# Fitting a nanobody to a Kazal-like domain

The target, a Kazal-like domain-containing protein, poses a problem of mixed chemistry. Nonpolar methionine, valine, proline and alanine side chains lie among charged groups and exposed backbone, so a binder has to cover greasy surface while accommodating its polar neighbours. The binder here is a 120-residue nanobody. All structures and binding outcomes below are computed, and none comes from an experiment.

Target sequence: MSRAPVAEGGMCGGIAGFQCGEGLSCVMPAGACKTVADASGICRKRPQACTMDYRPVCGCDGKTYGNACSAAGQGVSVAHEGECKAS

Starting nanobody: QVQLQESGGGSVQAGGSLRLSCVASGSISSILIRDWYRQAPGKQRELVAGIDRGGVTNYGDFVKGRFTISRDNAKNTVYLQMDSLKPEDTAVYYCAAIIPKSGILVDIYWGHGTQVTVSS

Computed backbone of the complex, before any changes:
């Protein structure tokens, strides 16, 4: 049983139920994957291209991305600013 | 920037009801989602319910129709009506607000929490 896809700016969750429409990703609050089992997020347009600026973030998948745009392009929420350390 | 204050917690017998309230103040026009979370001792904090600006609601799987989130925009308050309470609902309940940060990013702001205790 699927819910209708959520439009940009709408509420989404990590649990089955509220999923974003095509071309969107569910952006969780920074750090949520470290502090909560499940969180509400916001559907945002997935960026098609990113600048090469190096302002690294650590993704919730444990990988370092060169900037927040790059993590978003892969559909990955940000755990914290800066590179991942001991993950 | 945003302050959140919970109230309405307390002790109740299993099968009973409680209504939690969360008043927001400060830069409230930027709030995108209002949530309730809970955290029992030794457990990770988990989503109970959320409501977005359009009034769309979401609930954690464990709620199973027992809780209802609602809001009163004139009072900047969200409520959590908790019915058919079980001992496993015992936890500190936190309200939260999701707010834009920069670009596509968002932040979450937390209240102080209110204790709910359900006795068998």
């Amino acid at each position: 049983m699927s819910r209708a896809p959520v439009a940009e700016g709408g509420m989404c969750g990590g649990i089955a139920g509220f999923q974003c429409g095509e071309g969107l990703s569910c952006v969780m609050p920074a750090g949520a994957c470290k502090t909560v089992a499940d969180a509400s997020g916001i559907c945002r347009k997935r960026p098609q291209a990113c600048t090469m600026d190096y302002r690294p973030v650590c993704g919730c998948d444990g990988k370092t991305y060169g900037n927040a745009c790059s993590a978003a392009g892969q559909g990955v929420s940000v755990a914290h600013e800066g590179e991942c350390k001991a993950s | 920037q945003v302050q959140l204050q919970e109230s309405g917690g307390g002790s109740v017998q299993a099968g009973g009801s409680l209504r939690l309230s969360c008043v927001a103040s400060g830069s409230i026009s930027s709030i995108l989602i209002r949530d309730w979370y809970r955290q029992a001792p030794g457990k990770q904090r988990e989503l109970v319910a959320g409501i977005d600006r359009g009034g769309v609601t979401n609930y954690g799987d464990f709620v199973k129709g027992r809780f209802t989130i609602s809001r009163d925009n004139a009072k900047n308050t969200v409520y959590l009506q908790m019915d058919s309470l079980k001992p496993e609902d015992t936890a500190v309940y936190y309200c939260a607000a999701i707010i834009p940060k920069s670009g596509i990013l968002v932040d979450i702001y937390w209240g102080h929490g209110t204790q709910v205790t359900v006795s068998s």

Residues are numbered sequentially along each chain, without an antibody numbering scheme. In the starting model, the nanobody's CDR1 and CDR2 loops gather around the target's Met11, Phe18, Ser40 and Ile42, and its framework meets target residues 36 to 40. CDR3 spans the target's Pro29, Arg44, Glu81 and the helix bearing Ala68 and Ala72. Each round mutates the parent sequence, meaning the best design so far, and is judged against it.

## CDR3 at the helix, and the loops around Met11

Round 1 makes I104F, and the takeaway is that predicted binding holds about steady. In CDR3, Ile104 rests on the target's Arg44 and Ala72. The phenylalanine keeps Ala72 and reaches Pro47 and Cys69 but leaves Arg44, a trade that may roughly cancel out. The parent sequence stays.

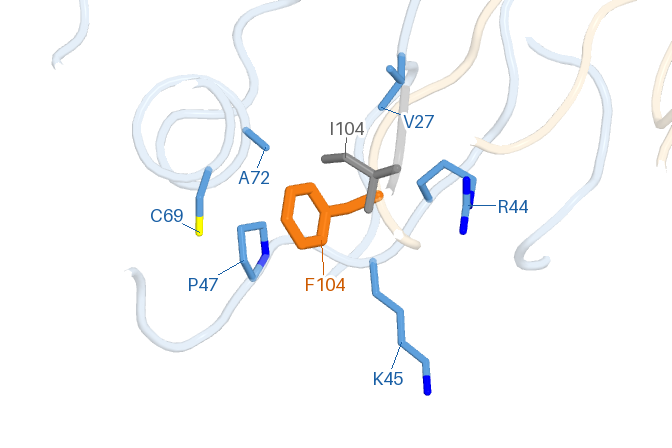
I104F beside the target's Arg44, Pro47, Cys69 and Ala72, with the old side chain gray, the new one orange and target residues blue. Each close-up shows one of several predicted models, with close polar atoms joined by dashes; some don't hold up in repeat predictions, and the text doesn't count them.

In round 2, the combination of L32I, I51R and D107G badly hurts predicted binding and is dropped. In the parent sequence, Leu32 of CDR1 leans on the target's Ile42, while Ile51 of CDR2 only grazes Met11 and Asp107 of CDR3 skims Pro29 and Ala30. The variant has no reliable modelled pose, so contacts cannot identify the cause.

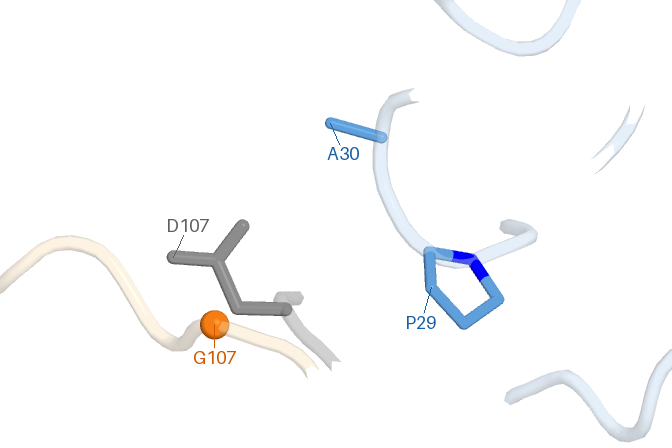
D107G near the target's Pro29 and Ala30, with the variant laid onto the earlier design's pose.

In round 3's D35K and G50M variant, the binder's predicted hold is far weaker, and both mutations are discarded. Asp35 of CDR1 had hydrogen-bonded to the target's Ser40, and Gly50 of CDR2 lay just within reach of Met11. Longer side chains might break that bond or crowd the site, but no dependable pose emerges to show it.

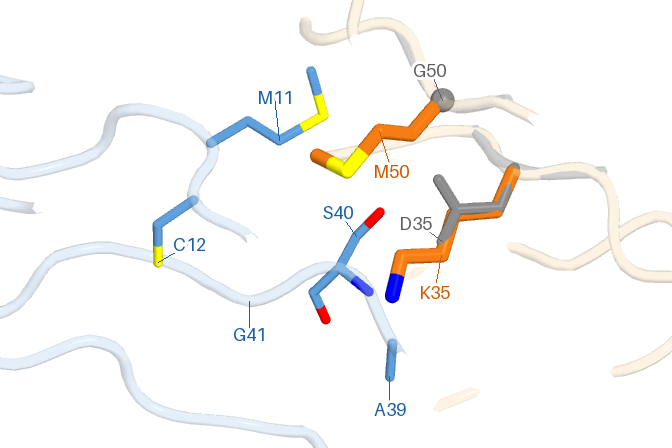
G50M and D35K near the target's Met11 and Ser40, with the variant laid onto the earlier design's pose.

If D52W and N58L are made, as in round 4, binding is likely to be much poorer, so the parent sequence stands. Both original CDR2 residues lie against the target's Met11, and Asn58 also meets Phe18. Greasier replacements might seem suited to such partners, yet the variant cannot be placed with confidence, leaving the loss unexplained.

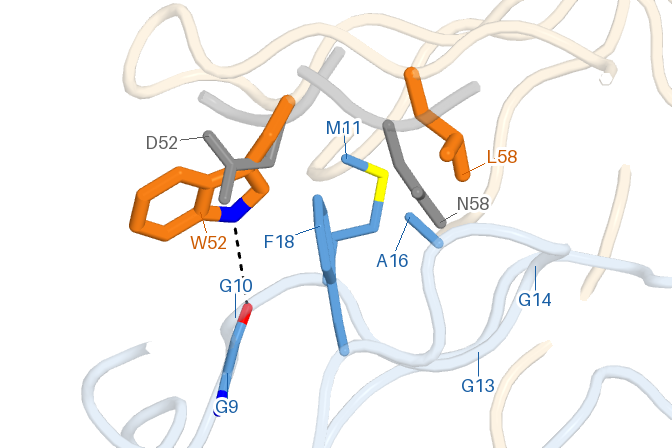
N58L and D52W near the target's Met11, Ala16 and Phe18.

## CDR3 along the Arg44 strand

Round 5 introduces G103Y and V106I, which strengthen the predicted association relative to the parent sequence. Gly103 had no lasting contact. Tyr103 lies against the target's Glu8, Arg44 and Lys45, hydrogen-bonding to Glu8, through its own backbone to Arg44, and to the backbone of Lys45. A ring with a polar tip suits these long, charged side chains.

Ile106 keeps the valine's contact with the target's Pro29 and its backbone bond to Ala30, and extends to Val27, Met28 and Ile42. The binder's Ile104 shifts from Arg44 toward Ala68 and Cys69. Either mutation could account for the gain, and both are carried forward.

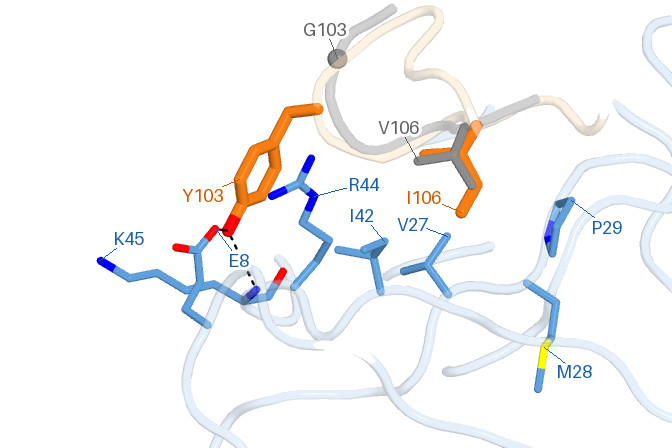
V106I and G103Y among the target's Glu8, Val27, Pro29, Ile42, Arg44 and Lys45.

Round 6 tries I104F on this new background, and the takeaway is that predicted binding improves. Phe104 keeps the isoleucine's contacts with the target's Ala68, Cys69 and Ala72 and adds Arg44 and Pro47. Unlike in round 1, the ring bridges helix and strand, perhaps because the new residues at 103 and 106 position the loop differently. A neutral mutation can thus be worth retesting once its neighbours change. Phe104 joins the parent sequence.

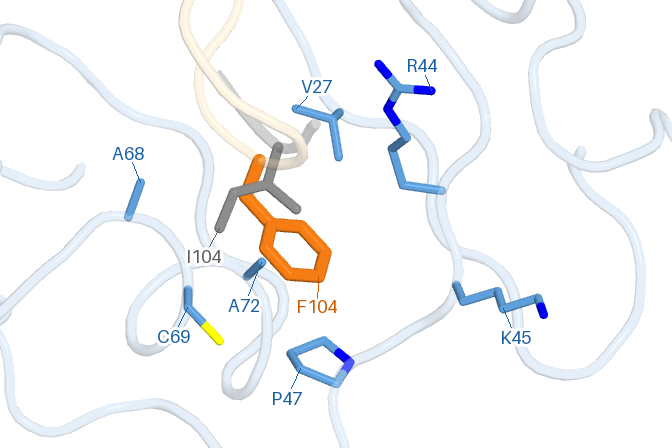
I104F among the target's Arg44, Pro47, Ala68, Cys69 and Ala72.

In round 7, the G50I and Y103R change sharply hurts predicted binding and is not kept. Ile50 presses on the target's Met11 where glycine hardly reached, but the binder's Ile33 loses Ser40 and its Tyr37 loses Ala39. Arg103 gives up the tyrosine's hydrogen bonds and only brushes the target's Arg44, which Phe104 also leaves. Crowding at 50 and lost bonds at 103 may both contribute.

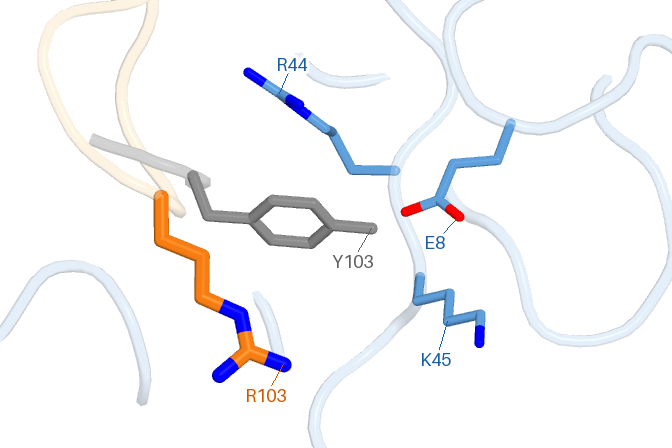
Y103R beside the target's Glu8, Arg44 and Lys45.

In round 8's Y103D and F104W variant, the modelled hold is weaker, and the parent sequence is retained. Aspartate might be expected to pair with the target's Arg44, but it scarcely reaches it and makes none of the tyrosine's bonds. Trp104 still covers the helix and Pro47 while swapping Arg44 for Lys45. Neither charge at 103 reproduces the tyrosine's contacts, though tryptophan's share of the loss is unknown.

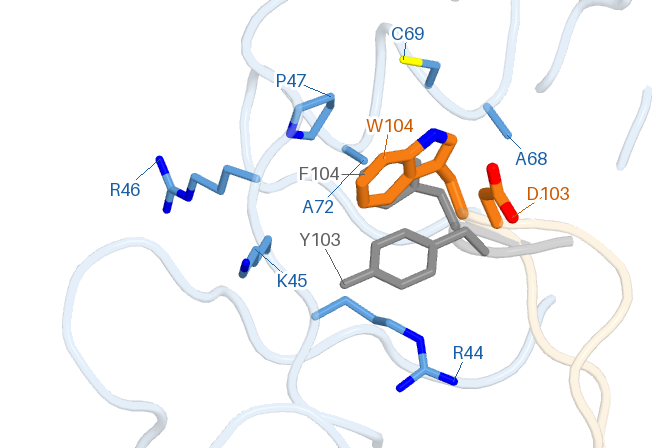
F104W and Y103D near the target's Arg44, Lys45, Pro47 and Ala72.

## The Pro29 loop and the Ser40 region

If round 9's D52N and I98T are made, binding is likely to be poorer, and neither is adopted. Asn52 eases away from the target's Met11, and Thr98 in CDR3 all but loses Pro29, plausibly because it offers less nonpolar surface than isoleucine. The binder's Asp35 also loses its bond to Ser40, so the changes reach beyond the mutated sites.

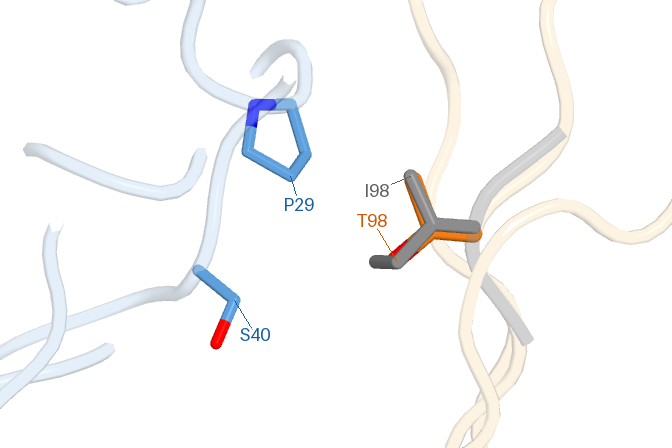
I98T beside the target's Pro29 and Ser40.

Round 10 combines L105I, D107N and I108L in CDR3, strengthening the predicted association relative to the parent sequence. Ile105 exchanges the target's Val78 for Ala68 while staying against Glu81, and Leu108 rests on Pro29 as isoleucine did. Asp107 had placed a negative charge near the target's Glu81, so neutral asparagine probably relieves repulsion, although it makes little contact itself. The binder's Val56 also picks up Phe18, and its Ile98 picks up Ser40. Credit cannot be divided, and all three mutations are carried forward.

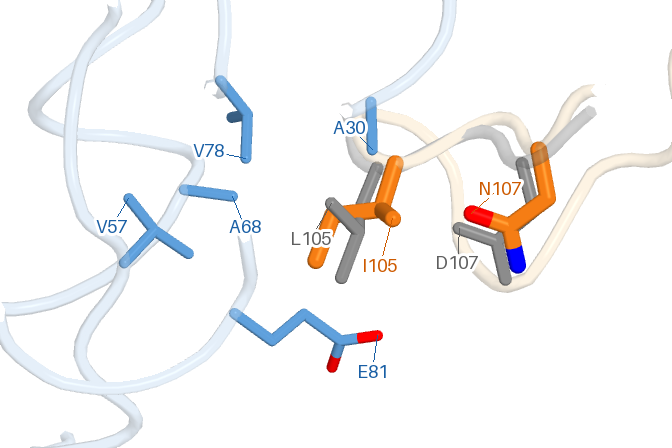
L105I and D107N near the target's Ala30, Ala68, Val78 and Glu81.

Round 11 makes N58Q, and the takeaway is that predicted binding deteriorates. The longer amide keeps the target's Met11 and Phe18 and adds hydrogen bonds to Ser40 and the backbone of Ile15 and Ala16. However, the binder's Ile33, Asp35 and Ile98 all lose Ser40. The new bonds appear to displace a better arrangement, and Asn58 stays.

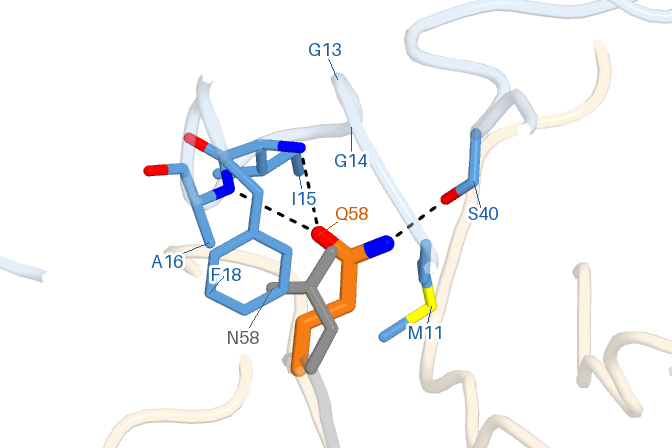
N58Q among the target's Met11, Ile15, Ala16, Phe18 and Ser40.

In round 12, the L108V change hurts predicted binding and is set aside. Valine still touches the target's Pro29, but the binder's Ile106 loses Met28 and Ile42, and its Ile98 loses Ser40. The longer leucine may help seat its CDR3 neighbours.

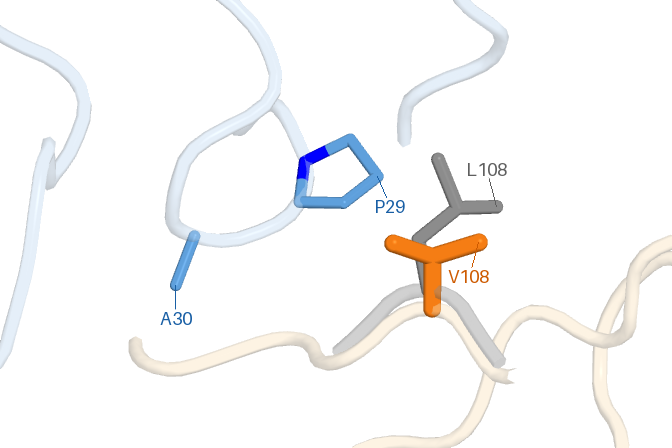
L108V beside the target's Pro29 and Ala30.

## CDR3 and its CDR1 and CDR2 flanks

In round 13's Y103L and L108I variant, the predicted hold is weaker, so the parent sequence is unchanged. Ile108 maintains contact with the target's Pro29. Leu103 lacks the tyrosine's hydrogen bonds and makes only glancing contact with Arg44, which Phe104 loses too. This points toward position 103, where nonpolar bulk alone seems insufficient, although the mutation is not isolated.

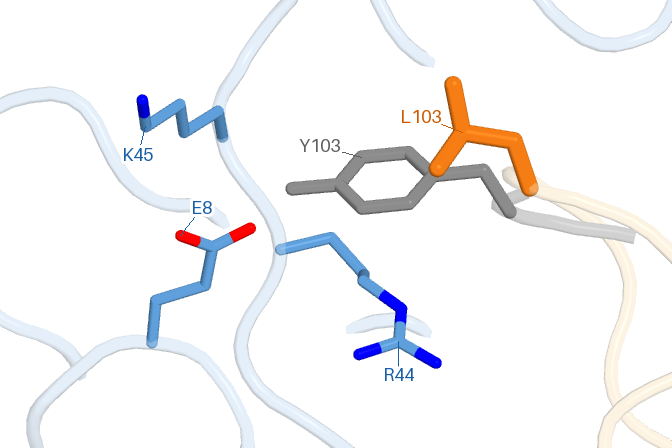
Y103L beside the target's Glu8, Arg44 and Lys45.

If Y59F is made, as in round 14, binding is likely to be comparable. Either ring at this CDR2 position only skirts the target's Ile15 and Ala16, so the hydroxyl seems to contribute little. The parent sequence keeps Tyr59.

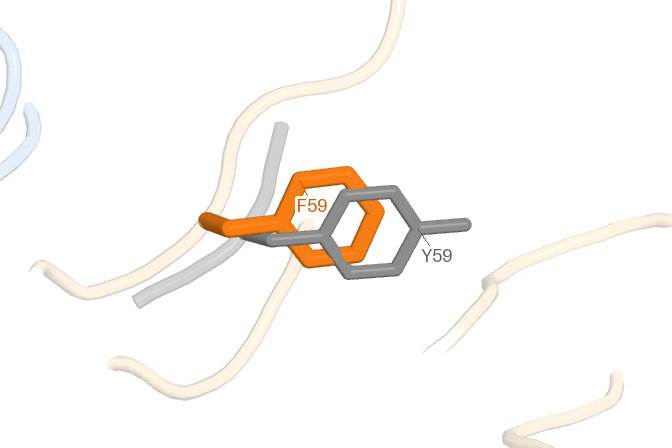
Y59F, with no target residue close enough to be drawn.

Round 15 brings together N58V, S102L and F104V, greatly weakening the predicted association, and none is kept. The mutations replace Asn58 against the target's Met11 and Phe18, Ser102 at the fringe of Arg44, and the Phe104 ring across the helix. Valine is probably too short to cover that ring's footprint, but without a trustworthy pose the cause remains open.

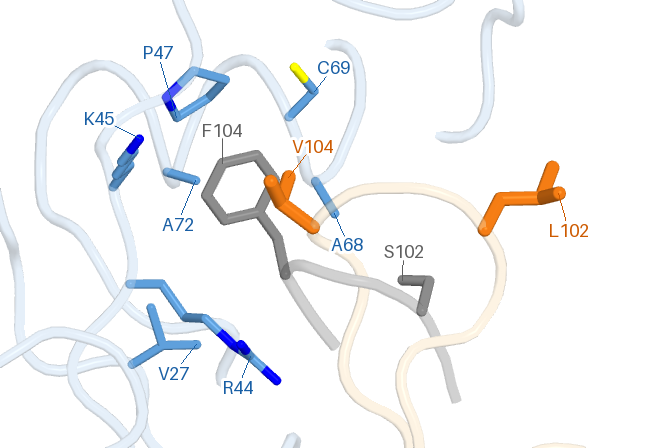
F104V and S102L near the target's Arg44, Pro47, Ala68 and Ala72.

Round 16 makes F104I and I106V, and the takeaway is that predicted binding deteriorates. Both restore starting residues. Ile104 keeps the helix but loses the target's Arg44 and Pro47, while Val106 keeps Pro29 and the Ala30 backbone bond but loses Val27, Met28 and Ile42. The smaller side chains seem to leave these surfaces underfilled, so Phe104 and Ile106 stay.

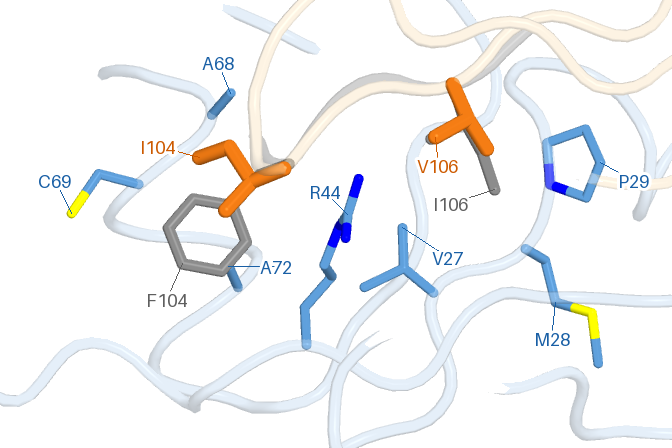
F104I and I106V near the target's Val27, Met28, Pro29, Arg44 and Ala72.

In round 17, the set of G50L, T57S and F104H severely hurts predicted binding and is rejected. His104 keeps the helix and Pro47 but loses the target's Arg44, and Ser57 gives up the threonine's already faint CDR2 contacts. Leu50 gains contact with the target's Met11 while the binder's Ile33 and Asp35 lose Ser40. This echoes round 7 and suggests that bulk at 50 pries the region apart.

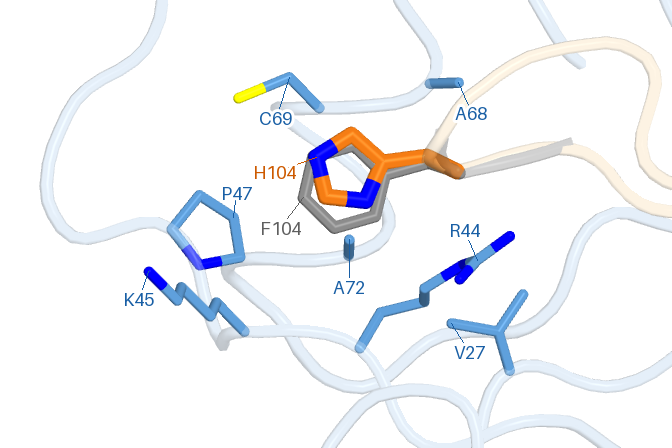
F104H among the target's Arg44, Pro47, Ala68, Cys69 and Ala72.

In round 18's L32F, Y59F and S102L variant, the modelled hold is far weaker, and the parent sequence stands. Phe32 loses the leucine's contact with the target's Ile42, as does the neighbouring Ile33. Phe59 has no stable contact, and Leu102 grazes the target's Arg55 where serine grazed Arg44, hinting at a shifted pose. Since Y59F alone is about neutral, suspicion falls on the other two mutations.

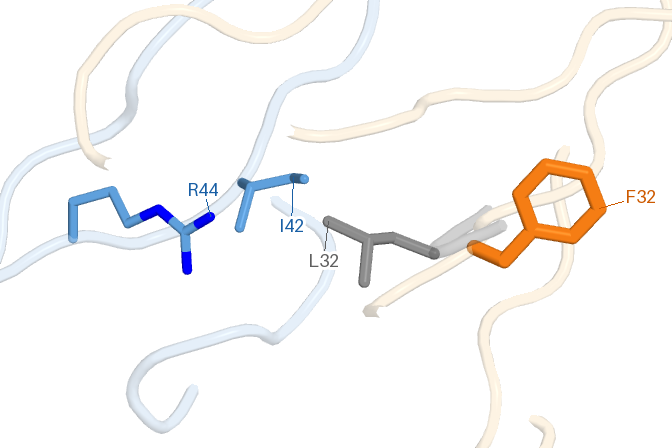
L32F beside the target's Ile42 and Arg44.

## The whole interface

The best design comes from round 10 and carries G103Y, I104F, L105I, V106I, D107N and I108L, all in CDR3. It is predicted to bind far better than the starting nanobody, with a confidently modelled interface.

Final nanobody: QVQLQESGGGSVQAGGSLRLSCVASGSISSILIRDWYRQAPGKQRELVAGIDRGGVTNYGDFVKGRFTISRDNAKNTVYLQMDSLKPEDTAVYYCAAIIPKSYFIINLYWGHGTQVTVSS

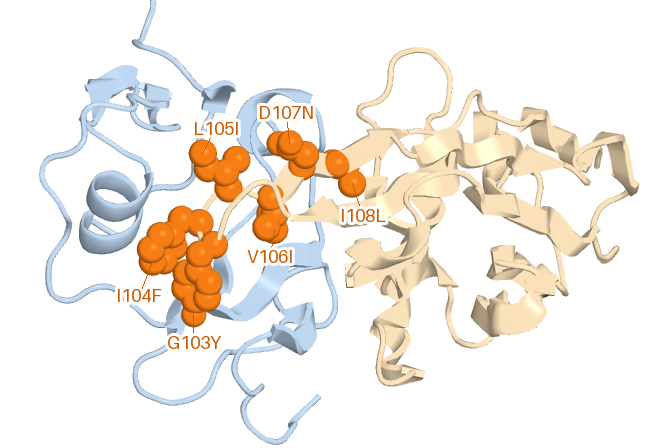
The whole final complex, with the target pale blue, the binder pale orange and side chains that differ from the start as orange spheres.

The predictions favor a CDR3 with tyrosine at 103 to hydrogen-bond along the target's Glu8, Arg44 and Lys45, and phenylalanine at 104 to bridge Arg44, Pro47 and the helix. Isoleucine at 106 covers the target's Val27 to Pro29 and Ile42, with leucine at 108 and isoleucine at 98 also on Pro29. Near the target's Glu81, they favor keeping the binder's Lys101 salt bridge, alongside Ile105 and an uncharged residue at 107, although those last two are only tested in combination.

Elsewhere, the predictions favor the existing fit: the binder's Leu32 and Ile33 on the target's Ile42, Asp35 bonded to Ser40, Asp52 and Asn58 against Met11, and the framework on Val36 and Ala37. They argue against lengthening Asn58 to glutamine or shortening Leu108 to valine. On evidence from combined mutations, they also disfavor replacing Tyr103, shrinking Phe104 or adding bulk at Gly50. Above all, they warn against new contacts that cost the binder its seat on the target's Ser40.